The target was the bacterial large ribosomal subunit protein bL9, or possibly one domain of it.

Target sequence: MDRKVILLADVKGVGHKNDVVSVSVGYAANYLLPQRLAIEATSERVAALSKHKTAVSQEKDVALARAQDLAAKLTGQSVTVRAKATPQGRLYGAITPDEIAAAIGSQLGVAVEKRTVSTDEPIKALGVYAIALKLNPQVTALVSVTVAEIV

Starting minibinder: MSESLSEIIEKYLSEDERRFLEENDDLFGFIQHEDGTYAIHIFLPNGREAVVRFKTKEEFVRVLKLIIRAMSQ

Modelled complex:
Amino acid sequence: MDRKVILLADVKGVGHKNDVVSVSVGYAANYLLPQRLAIEATSERVAALSKHKTAVSQEKDVALARAQDLAAKLTGQSVTVRAKATPQGRLYGAITPDEIAAAIGSQLGVAVEKRTVSTDEPIKALGVYAIALKLNPQVTALVSVTVAEIV
Amino acid sequence: MSESLSEIIEKYLSEDERRFLEENDDLFGFIQHEDGTYAIHIFLPNGREAVVRFKTKEEFVRVLKLIIRAMSQ
Repeated sequence: MDRKVILLADVKGVGHKNDVVSVSVGYAANYLLPQRLAIEATSERVAALSKHKTAVSQEKDVALARAQDLAAKLTGQSVTVRAKATPQGRLYGAITPDEIAAAIGSQLGVAVEKRTVSTDEPIKALGVYAIALKLNPQVTALVSVTVAEIV
Repeated sequence: MSESLSEIIEKYLSEDERRFLEENDDLFGFIQHEDGTYAIHIFLPNGREAVVRFKTKEEFVRVLKLIIRAMSQ
């Protein structure tokens, strides 16, 4: 008699978490179930698993829509960050992602996390920079950051 | 419509082969995936394990018979 089980973790060569597989009875009873690698795939648990997968997909859709809305508010906008500079226009310290995020929050009214701010190169001089905000794995916004001298 | 692991073993293995599996039921795990593929999880005496996956029932049965023969010597 076979047993249907739901994997609770990735089992190398066997399957991935949440896979429903049919296994030999001894394998389930002696290996998978005792080690909490699987649980019995009852009709109720399979239905709950399907409902959970649907809910996760809906949460991703909401998160994507929010990221797209945020990107629409930010792309093509500009913010100003003021800093001390030498007469040659060099900054005494690089502009941090924190400073950029704060400027976006205060000047555009949009709260962004500093970890979304992508600076491949440290900003060490006055000027205008196109800064990418990675709002979601699928959504990027571009904000113009003007680094100007403190008056 | 698709044969279960138990039906495959009863239908395609000899009595001697089935007896070997029963006597050594702690050495083998059989897996049938929903996509029509199969796997054998082999537990070795030194605590080592091997998993072999097969695309078809025919490959599963043929290799299982070979493993039984090699181990029953």

All structures and binding outcomes here came from computation, and none was measured.

## Mutant 1: Ala39Met and Glu49Arg

With Ala39Met and Glu49Arg in place, the target was predicted to be engaged far worse than by the starting sequence. Binder Ala39, on the second strand, had only grazed target Gly13, and Glu49, on the third, had only grazed target Tyr31. The mutant had no reliable bound pose. Methionine may have been too long for the space, but the charge reversal could also have been responsible.

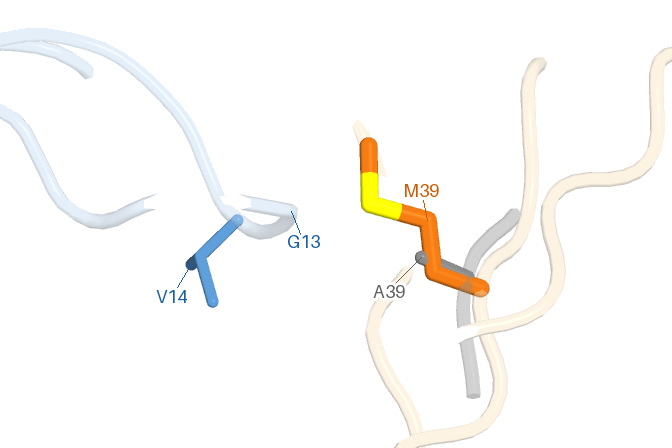
Ala39Met near target Gly13 and Val14, with the old side chain gray, the new one orange and target residues blue. Dashes in these pictures mark polar contacts in a single prediction; some don't hold up in repeat predictions, and the text doesn't count them.

## Mutant 2: Phe30Tyr and Val51Tyr

Introducing Phe30Tyr and Val51Tyr gave much looser predicted binding. Binder Phe30, on the first strand, had rested against target Ser24 and hydrogen-bonded to it through the backbone, while Val51, on the third strand, lay against target Gly13 and Val14. No convincing complex remained. A tyrosine could have crowded that target loop, though the two substitutions were not separated.

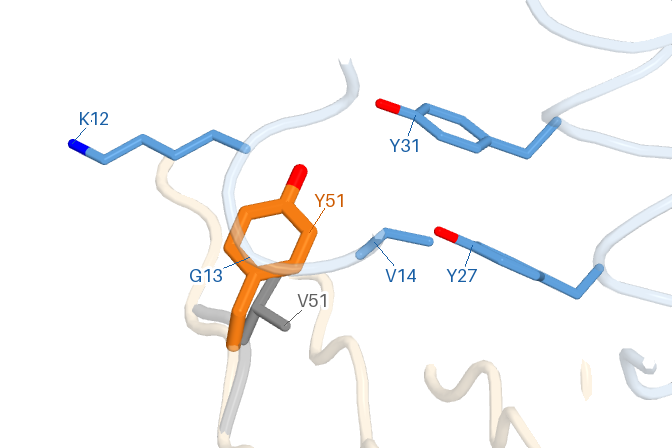
Val51Tyr laid onto the parent's pose, with target Gly13, Val14 and Tyr27.

## Mutant 3: Phe30Arg

For Phe30Arg, predicted binding went sharply downward. The model could no longer place the binder with confidence. Arginine could in principle have made the same backbone hydrogen bonds to target Ser24, so the hydrophobic ring probably mattered, either for packing or for holding the strand in shape.

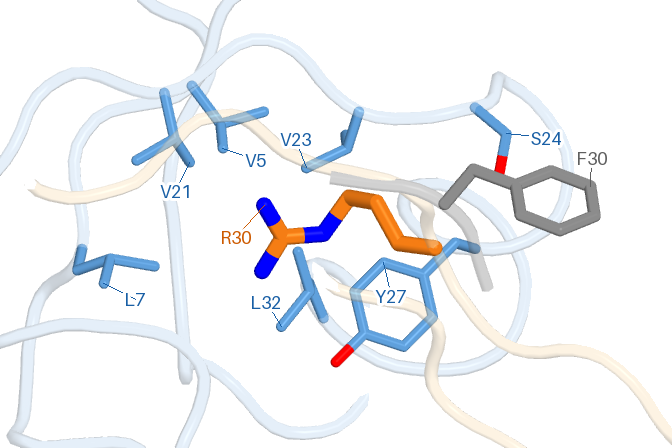
Phe30Arg laid onto the parent's pose, with target Val23, Ser24 and Tyr27.

## Mutant 4: Glu34Asp and His41Phe

Once Glu34Asp and His41Phe were in the sequence, predicted affinity was far lower. Binder Glu34, in a loop, had merely brushed target Val20. His41, on the second strand, had sat against target Tyr27 and Tyr31 and hydrogen-bonded to Tyr27. Phenylalanine kept a ring but could not form that bond, a plausible though unisolated reason why no dependable pose emerged.

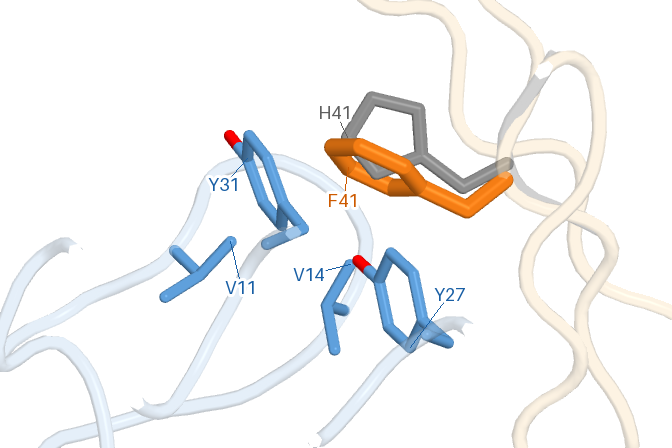
His41Phe laid onto the parent's pose, with target Val14, Tyr27 and Tyr31.

## Mutant 5: Ile31Val

The modelled effect of Ile31Val on binding was favorable. Binder Ile31, on the first strand, had nestled among target Val14, Val21, Val23 and Tyr27, and valine kept all these partners, so the contacts alone did not explain the gain. Valine is also hydrophobic and beta-branched but one carbon smaller, and perhaps fitted more comfortably. This mutant became the parent sequence.

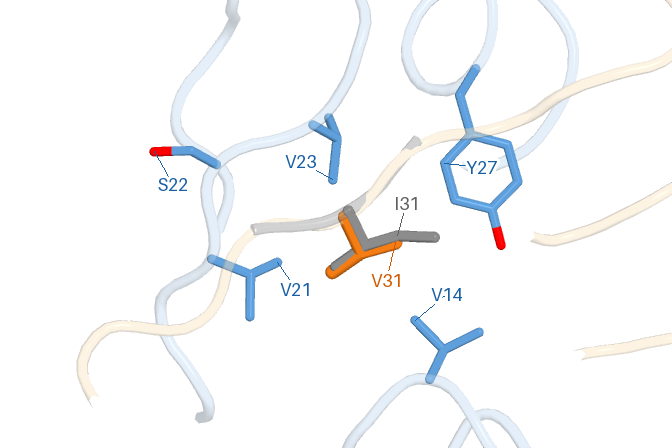
Ile31Val with target Val14, Val21, Val23 and Tyr27.

## Mutant 6: Leu5Gln

With Leu5Gln in place, the target was predicted to be engaged far worse than by the parent sequence. Binder Leu5, in the first helix, had leaned on target Asp2 and Val23, with a backbone hydrogen bond to Asp2. Glutamine left the complex unresolved, probably because a polar amide made a poor cover for the greasy side chain of Val23.

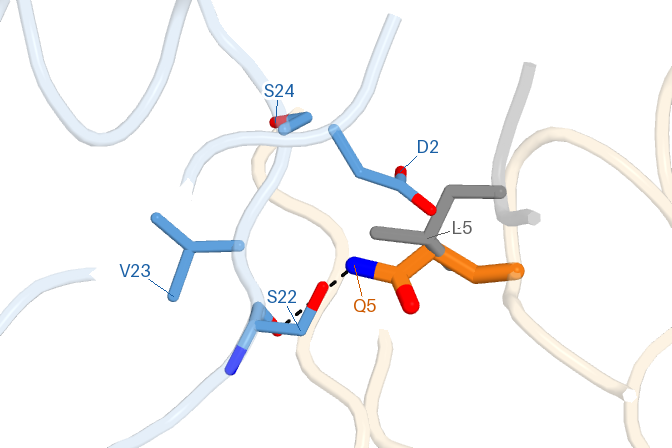
Leu5Gln with target Asp2 and Val23.

## Mutant 7: Leu5Lys and Phe30Ser

Introducing Leu5Lys and Phe30Ser gave much looser predicted binding. The binder lost the hydrophobic side chains that had met target Asp2, Val23 and Ser24, and no trustworthy pose was found. Lysine might have paired with Asp2, but evidently offered no rescue. Both positions had already rejected a polar residue individually, so either substitution could have sufficed.

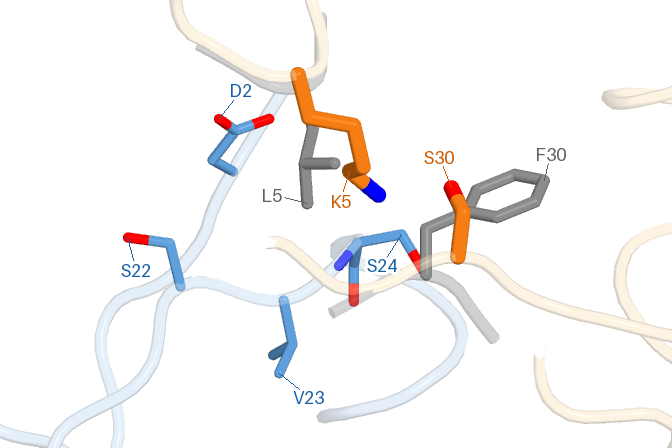
Leu5Lys and Phe30Ser laid onto the parent's pose, with target Asp2, Val23 and Ser24.

## Mutant 8: Asp26Glu and Tyr38Phe

For Asp26Glu and Tyr38Phe together, predicted binding went upward. Neither binder position, 26 in the second helix or 38 on the second strand, touched the target consistently before or after, so the contacts offered no explanation. Glutamate suits helices better than aspartate, which might have steadied the fold, but neither substitution was tested alone. Both were carried into the parent sequence.

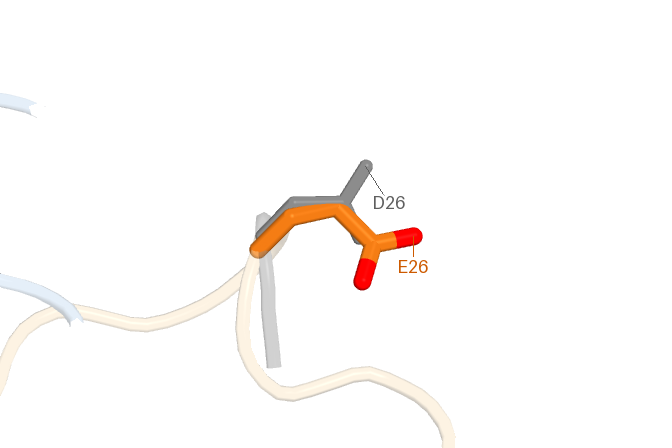
Asp26Glu, with no target residue close enough to be drawn.

## Mutant 9: His33Phe and Glu49Asp

Once His33Phe and Glu49Asp were in the sequence, predicted affinity was lower. Binder His33, on the first strand, had hydrogen-bonded to the backbone of target Val14 and lain against Val21. Phenylalanine touched both valines but gave up the bond, while the shorter Asp49 lost its marginal contact with target Tyr31. Either loss could have contributed.

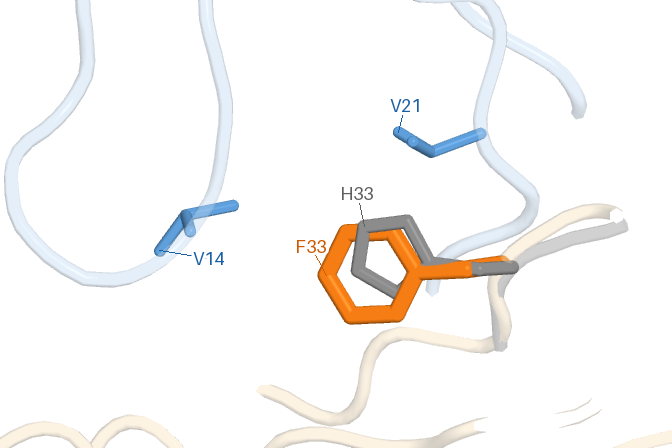
His33Phe with target Val14 and Val21, the old binder laid onto the new pose.

## Mutant 10: His41Glu and Glu49Val

The modelled effect of His41Glu and Glu49Val on binding was strongly detrimental. Binder His41 had supplied both a ring and a hydrogen bond at the target's Tyr27 and Tyr31, with Glu49 at the fringe. The mutant had no credible docked arrangement. A carboxylate probably suited this aromatic surface poorly, although Val49 could not be cleared.

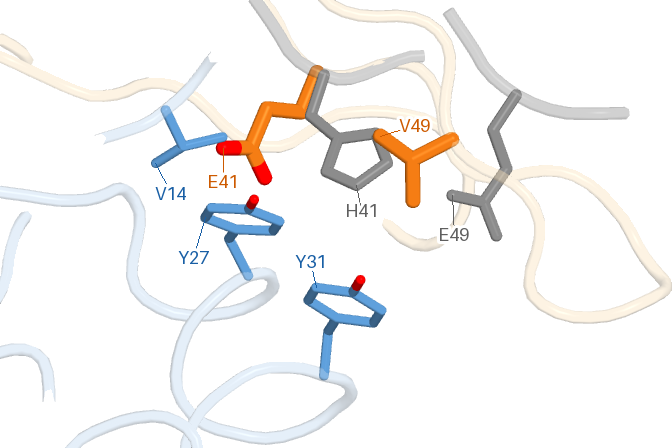
His41Glu and Glu49Val laid onto the parent's pose, with target Val14, Tyr27 and Tyr31.

## Mutant 11: Glu34Leu and Phe43Tyr

With Glu34Leu and Phe43Tyr in place, the target was predicted to be engaged far worse than by the parent sequence. Binder Phe43, on the second strand, had packed against target Tyr27 and Tyr31, and Glu34 had skimmed target Lys4 and Val20. The pose became uncertain. The added hydroxyl may have lacked room, or the lost negative charge near Lys4 may have mattered.

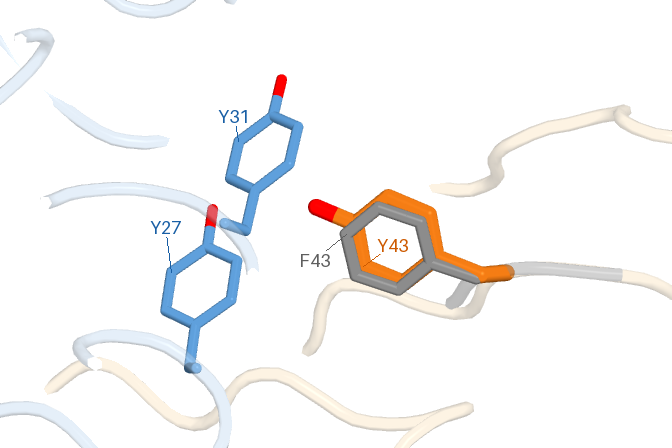
Phe43Tyr laid onto the parent's pose, with target Tyr27 and Tyr31.

## Mutant 12: Glu34Ala and Glu49Lys

Introducing Glu34Ala and Glu49Lys gave much looser predicted binding. Both binder glutamates had been peripheral, one near target Lys4 and Val20 and the other near target Tyr31, yet the model settled on no complex. Such light contacts hardly explained the loss. One guess was that making the binder more positive was unfavorable beside the target's lysines.

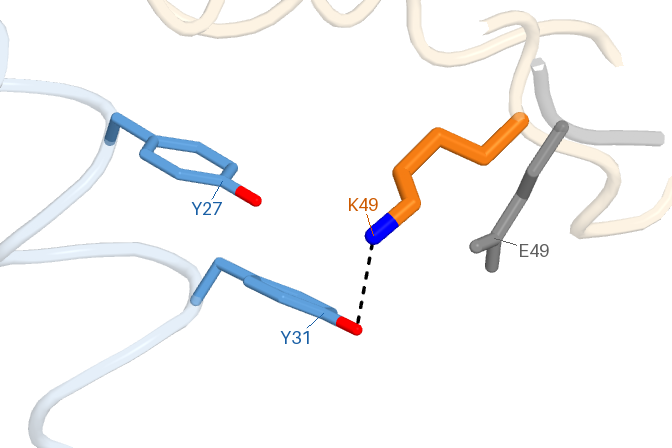
Glu49Lys with target Tyr27 and Tyr31.

## Mutant 13: His33Phe

For His33Phe alone, predicted binding went downward. As in mutant 9, the binder's phenylalanine lay against target Val14 and Val21 without histidine's hydrogen bond to the Val14 backbone. This substitution was therefore costly even without Glu49Asp, suggesting that the polar bond was worth more than extra hydrophobic contact.

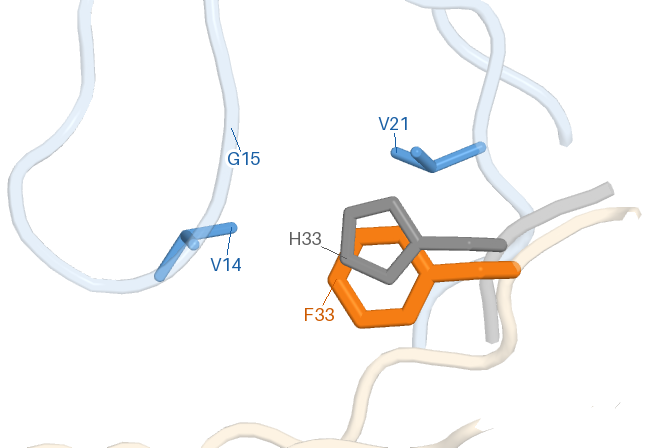
His33Phe with target Val14, Gly15 and Val21.

## Mutant 14: Gly29Lys

Once Gly29Lys was in the sequence, predicted affinity was far lower. Binder Gly29, on the first strand, had sat just within reach of target Ser24 and Tyr27, and lysine left no reliable pose. There may have been no room for a long side chain, or the strand may have needed glycine's backbone freedom.

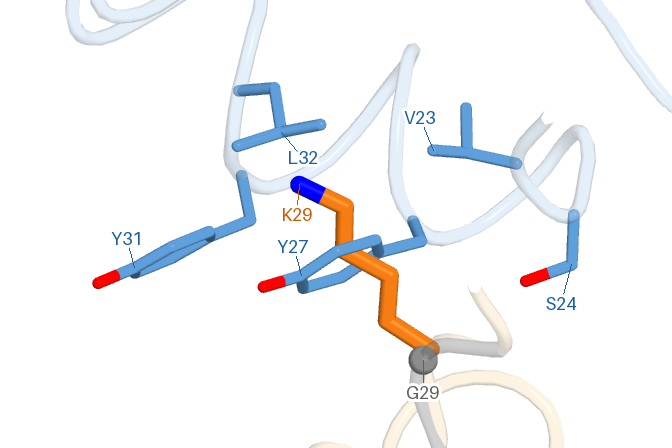
Gly29Lys laid onto the parent's pose, with target Ser24, Tyr27 and Tyr31.

## Mutant 15: Val31Gln and Glu49Asp

The modelled effect of Val31Gln and Glu49Asp on binding was strongly detrimental. Binder Val31 had occupied the patch formed by target Val14, Val21, Val23 and Tyr27, and the mutant could not be placed convincingly. Mutant 9 had kept its pose despite Asp49, near target Tyr31, so the likelier cause was burying a longer, polar glutamine in that hydrophobic patch.

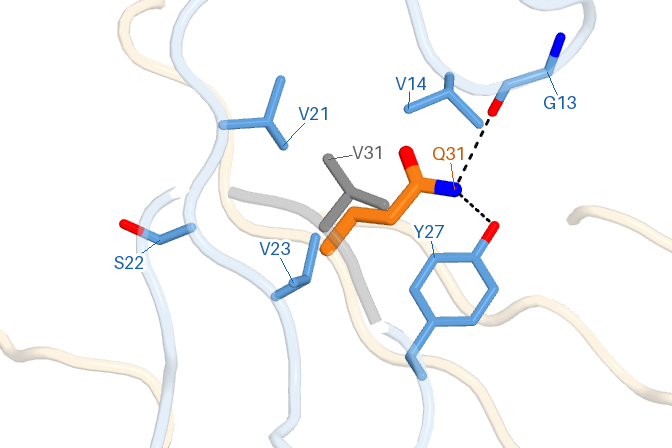
Val31Gln with target Val14, Val21, Val23 and Tyr27.

## Mutant 16: Gln32His and His41Trp

With Gln32His and His41Trp in place, the target was predicted to be engaged far worse than by the parent sequence. Binder Gln32, on the first strand, had paired backbone to backbone with target Ser22, and His41 had bonded to target Tyr27. No dependable pose survived. Tryptophan may have been too bulky to reproduce histidine's geometry, though His32 could have shared the blame.

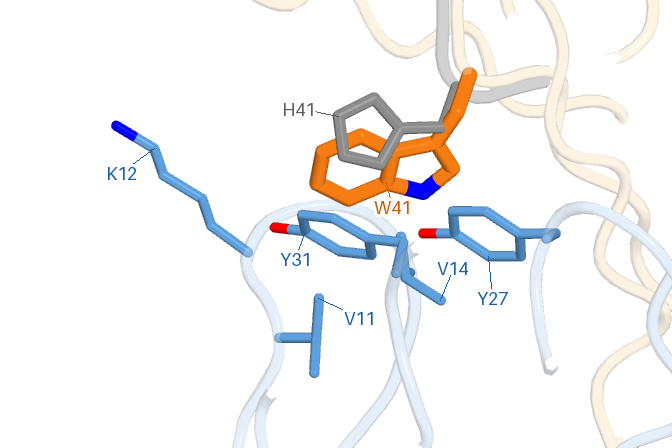
His41Trp laid onto the parent's pose, with target Val14, Tyr27 and Tyr31.

## Mutant 17: Glu34Met

Introducing Glu34Met gave looser predicted binding. Binder Met34 settled against target Val20, where glutamate had only brushed Val20 and Lys4, but the firmer contact did not help. A long acidic side chain reaching toward Lys4 may have been more useful. That fitted the losses with aspartate, leucine and alanine here, although each had come with another substitution.

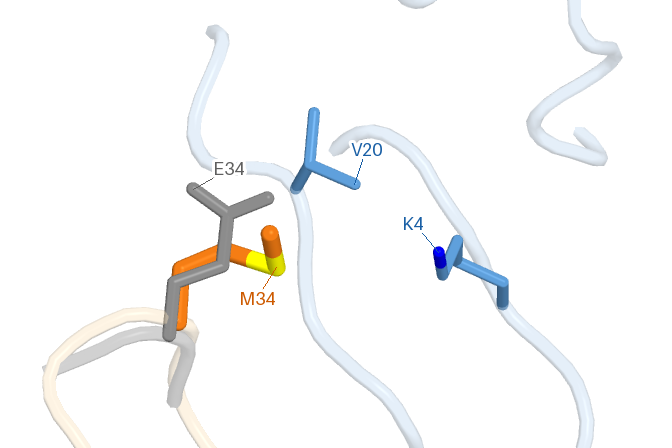
Glu34Met with target Lys4 and Val20.

## Mutant 18: Gln32Tyr

For Gln32Tyr, predicted binding went downward. Binder Tyr32 kept the backbone hydrogen bond to target Ser22, but elsewhere binder Val51 lost its contact with target Val14. The larger ring may have shifted the binder's sheet enough to disturb packing on another strand.

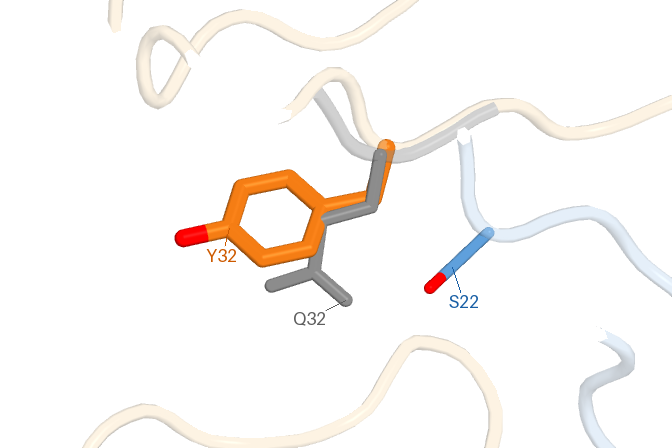
Gln32Tyr with target Ser22.

## Mutant 19: Val51Ala and Val52Lys

Once Val51Ala and Val52Lys were in the sequence, predicted affinity was higher. On the binder's third strand, Ala51 kept valine's contact with target Gly13 but not with Val14, and Lys52 grazed Gly13 where Val52 had made no lasting contact. Binder Ala39 and His41 now reached target Val14, and binder Arg53 formed a backbone-to-backbone hydrogen bond with Gly13. Binder Ser6 lost a hydrogen bond to the backbone of target Asp2.

A smaller residue at 51 may have let the target loop sit closer to the sheet, consistent with the loss in the mutant carrying Tyr51, but Lys52 could also have contributed. Both substitutions were kept.

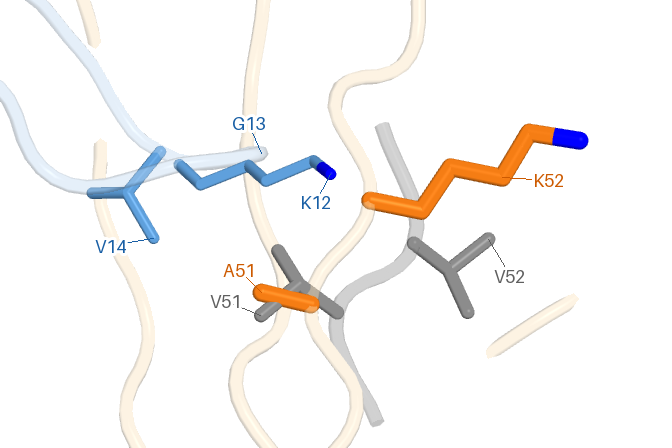
Val51Ala and Val52Lys with target Lys12, Gly13 and Val14.

## The resulting design

Mutant 19 was the best design overall, carrying Asp26Glu, Ile31Val, Tyr38Phe, Val51Ala and Val52Lys. It was predicted to bind far better than the start, with a confidently modelled interface.

Final sequence: MSESLSEIIEKYLSEDERRFLEENDELFGFVQHEDGTFAIHIFLPNGREAAKRFKTKEEFVRVLKLIIRAMSQ

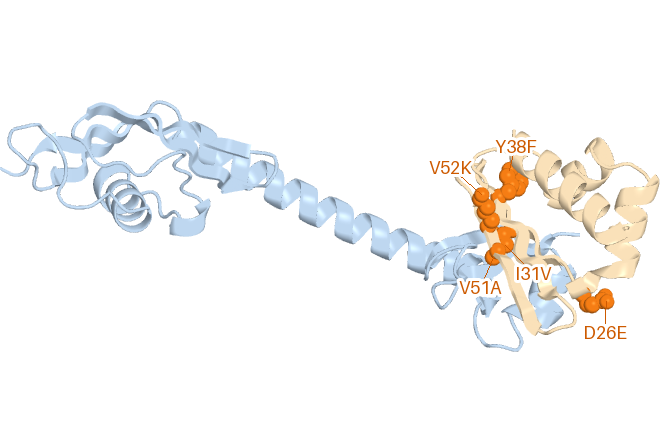
The whole final complex, with the target pale blue, the binder pale orange and the side chains that differ from the start as orange spheres.

## What the target wanted

The predictions favored a binder strand pairing with target Ser22 and Ser24 through the backbones of Gln32 and Phe30. Side chains still mattered there, with phenylalanine preferred at 30, glutamine at 32 and glycine at 29. Binder position 31 needed a compact hydrophobic residue for target Val14, Val21, Val23 and Tyr27. Binder Leu5 covered target Val23, while Ser6 hydrogen-bonded to target Met1 and Asp2.

At the target's Gly13 and Val14 loop, the models favored the binder's hydrogen-bonding His33, small residues at 39 and 51, and a backbone bond from Arg53. Target Tyr27 and Tyr31 were best met by binder His41 and Phe43. The evidence for 39, 41, 43 and 51 came only from paired substitutions.

The predictions argued against polar residues at binder positions 5, 30 and 31, added bulk at close-fitting sites, and trading His33 or Glu34 for more hydrophobic contact.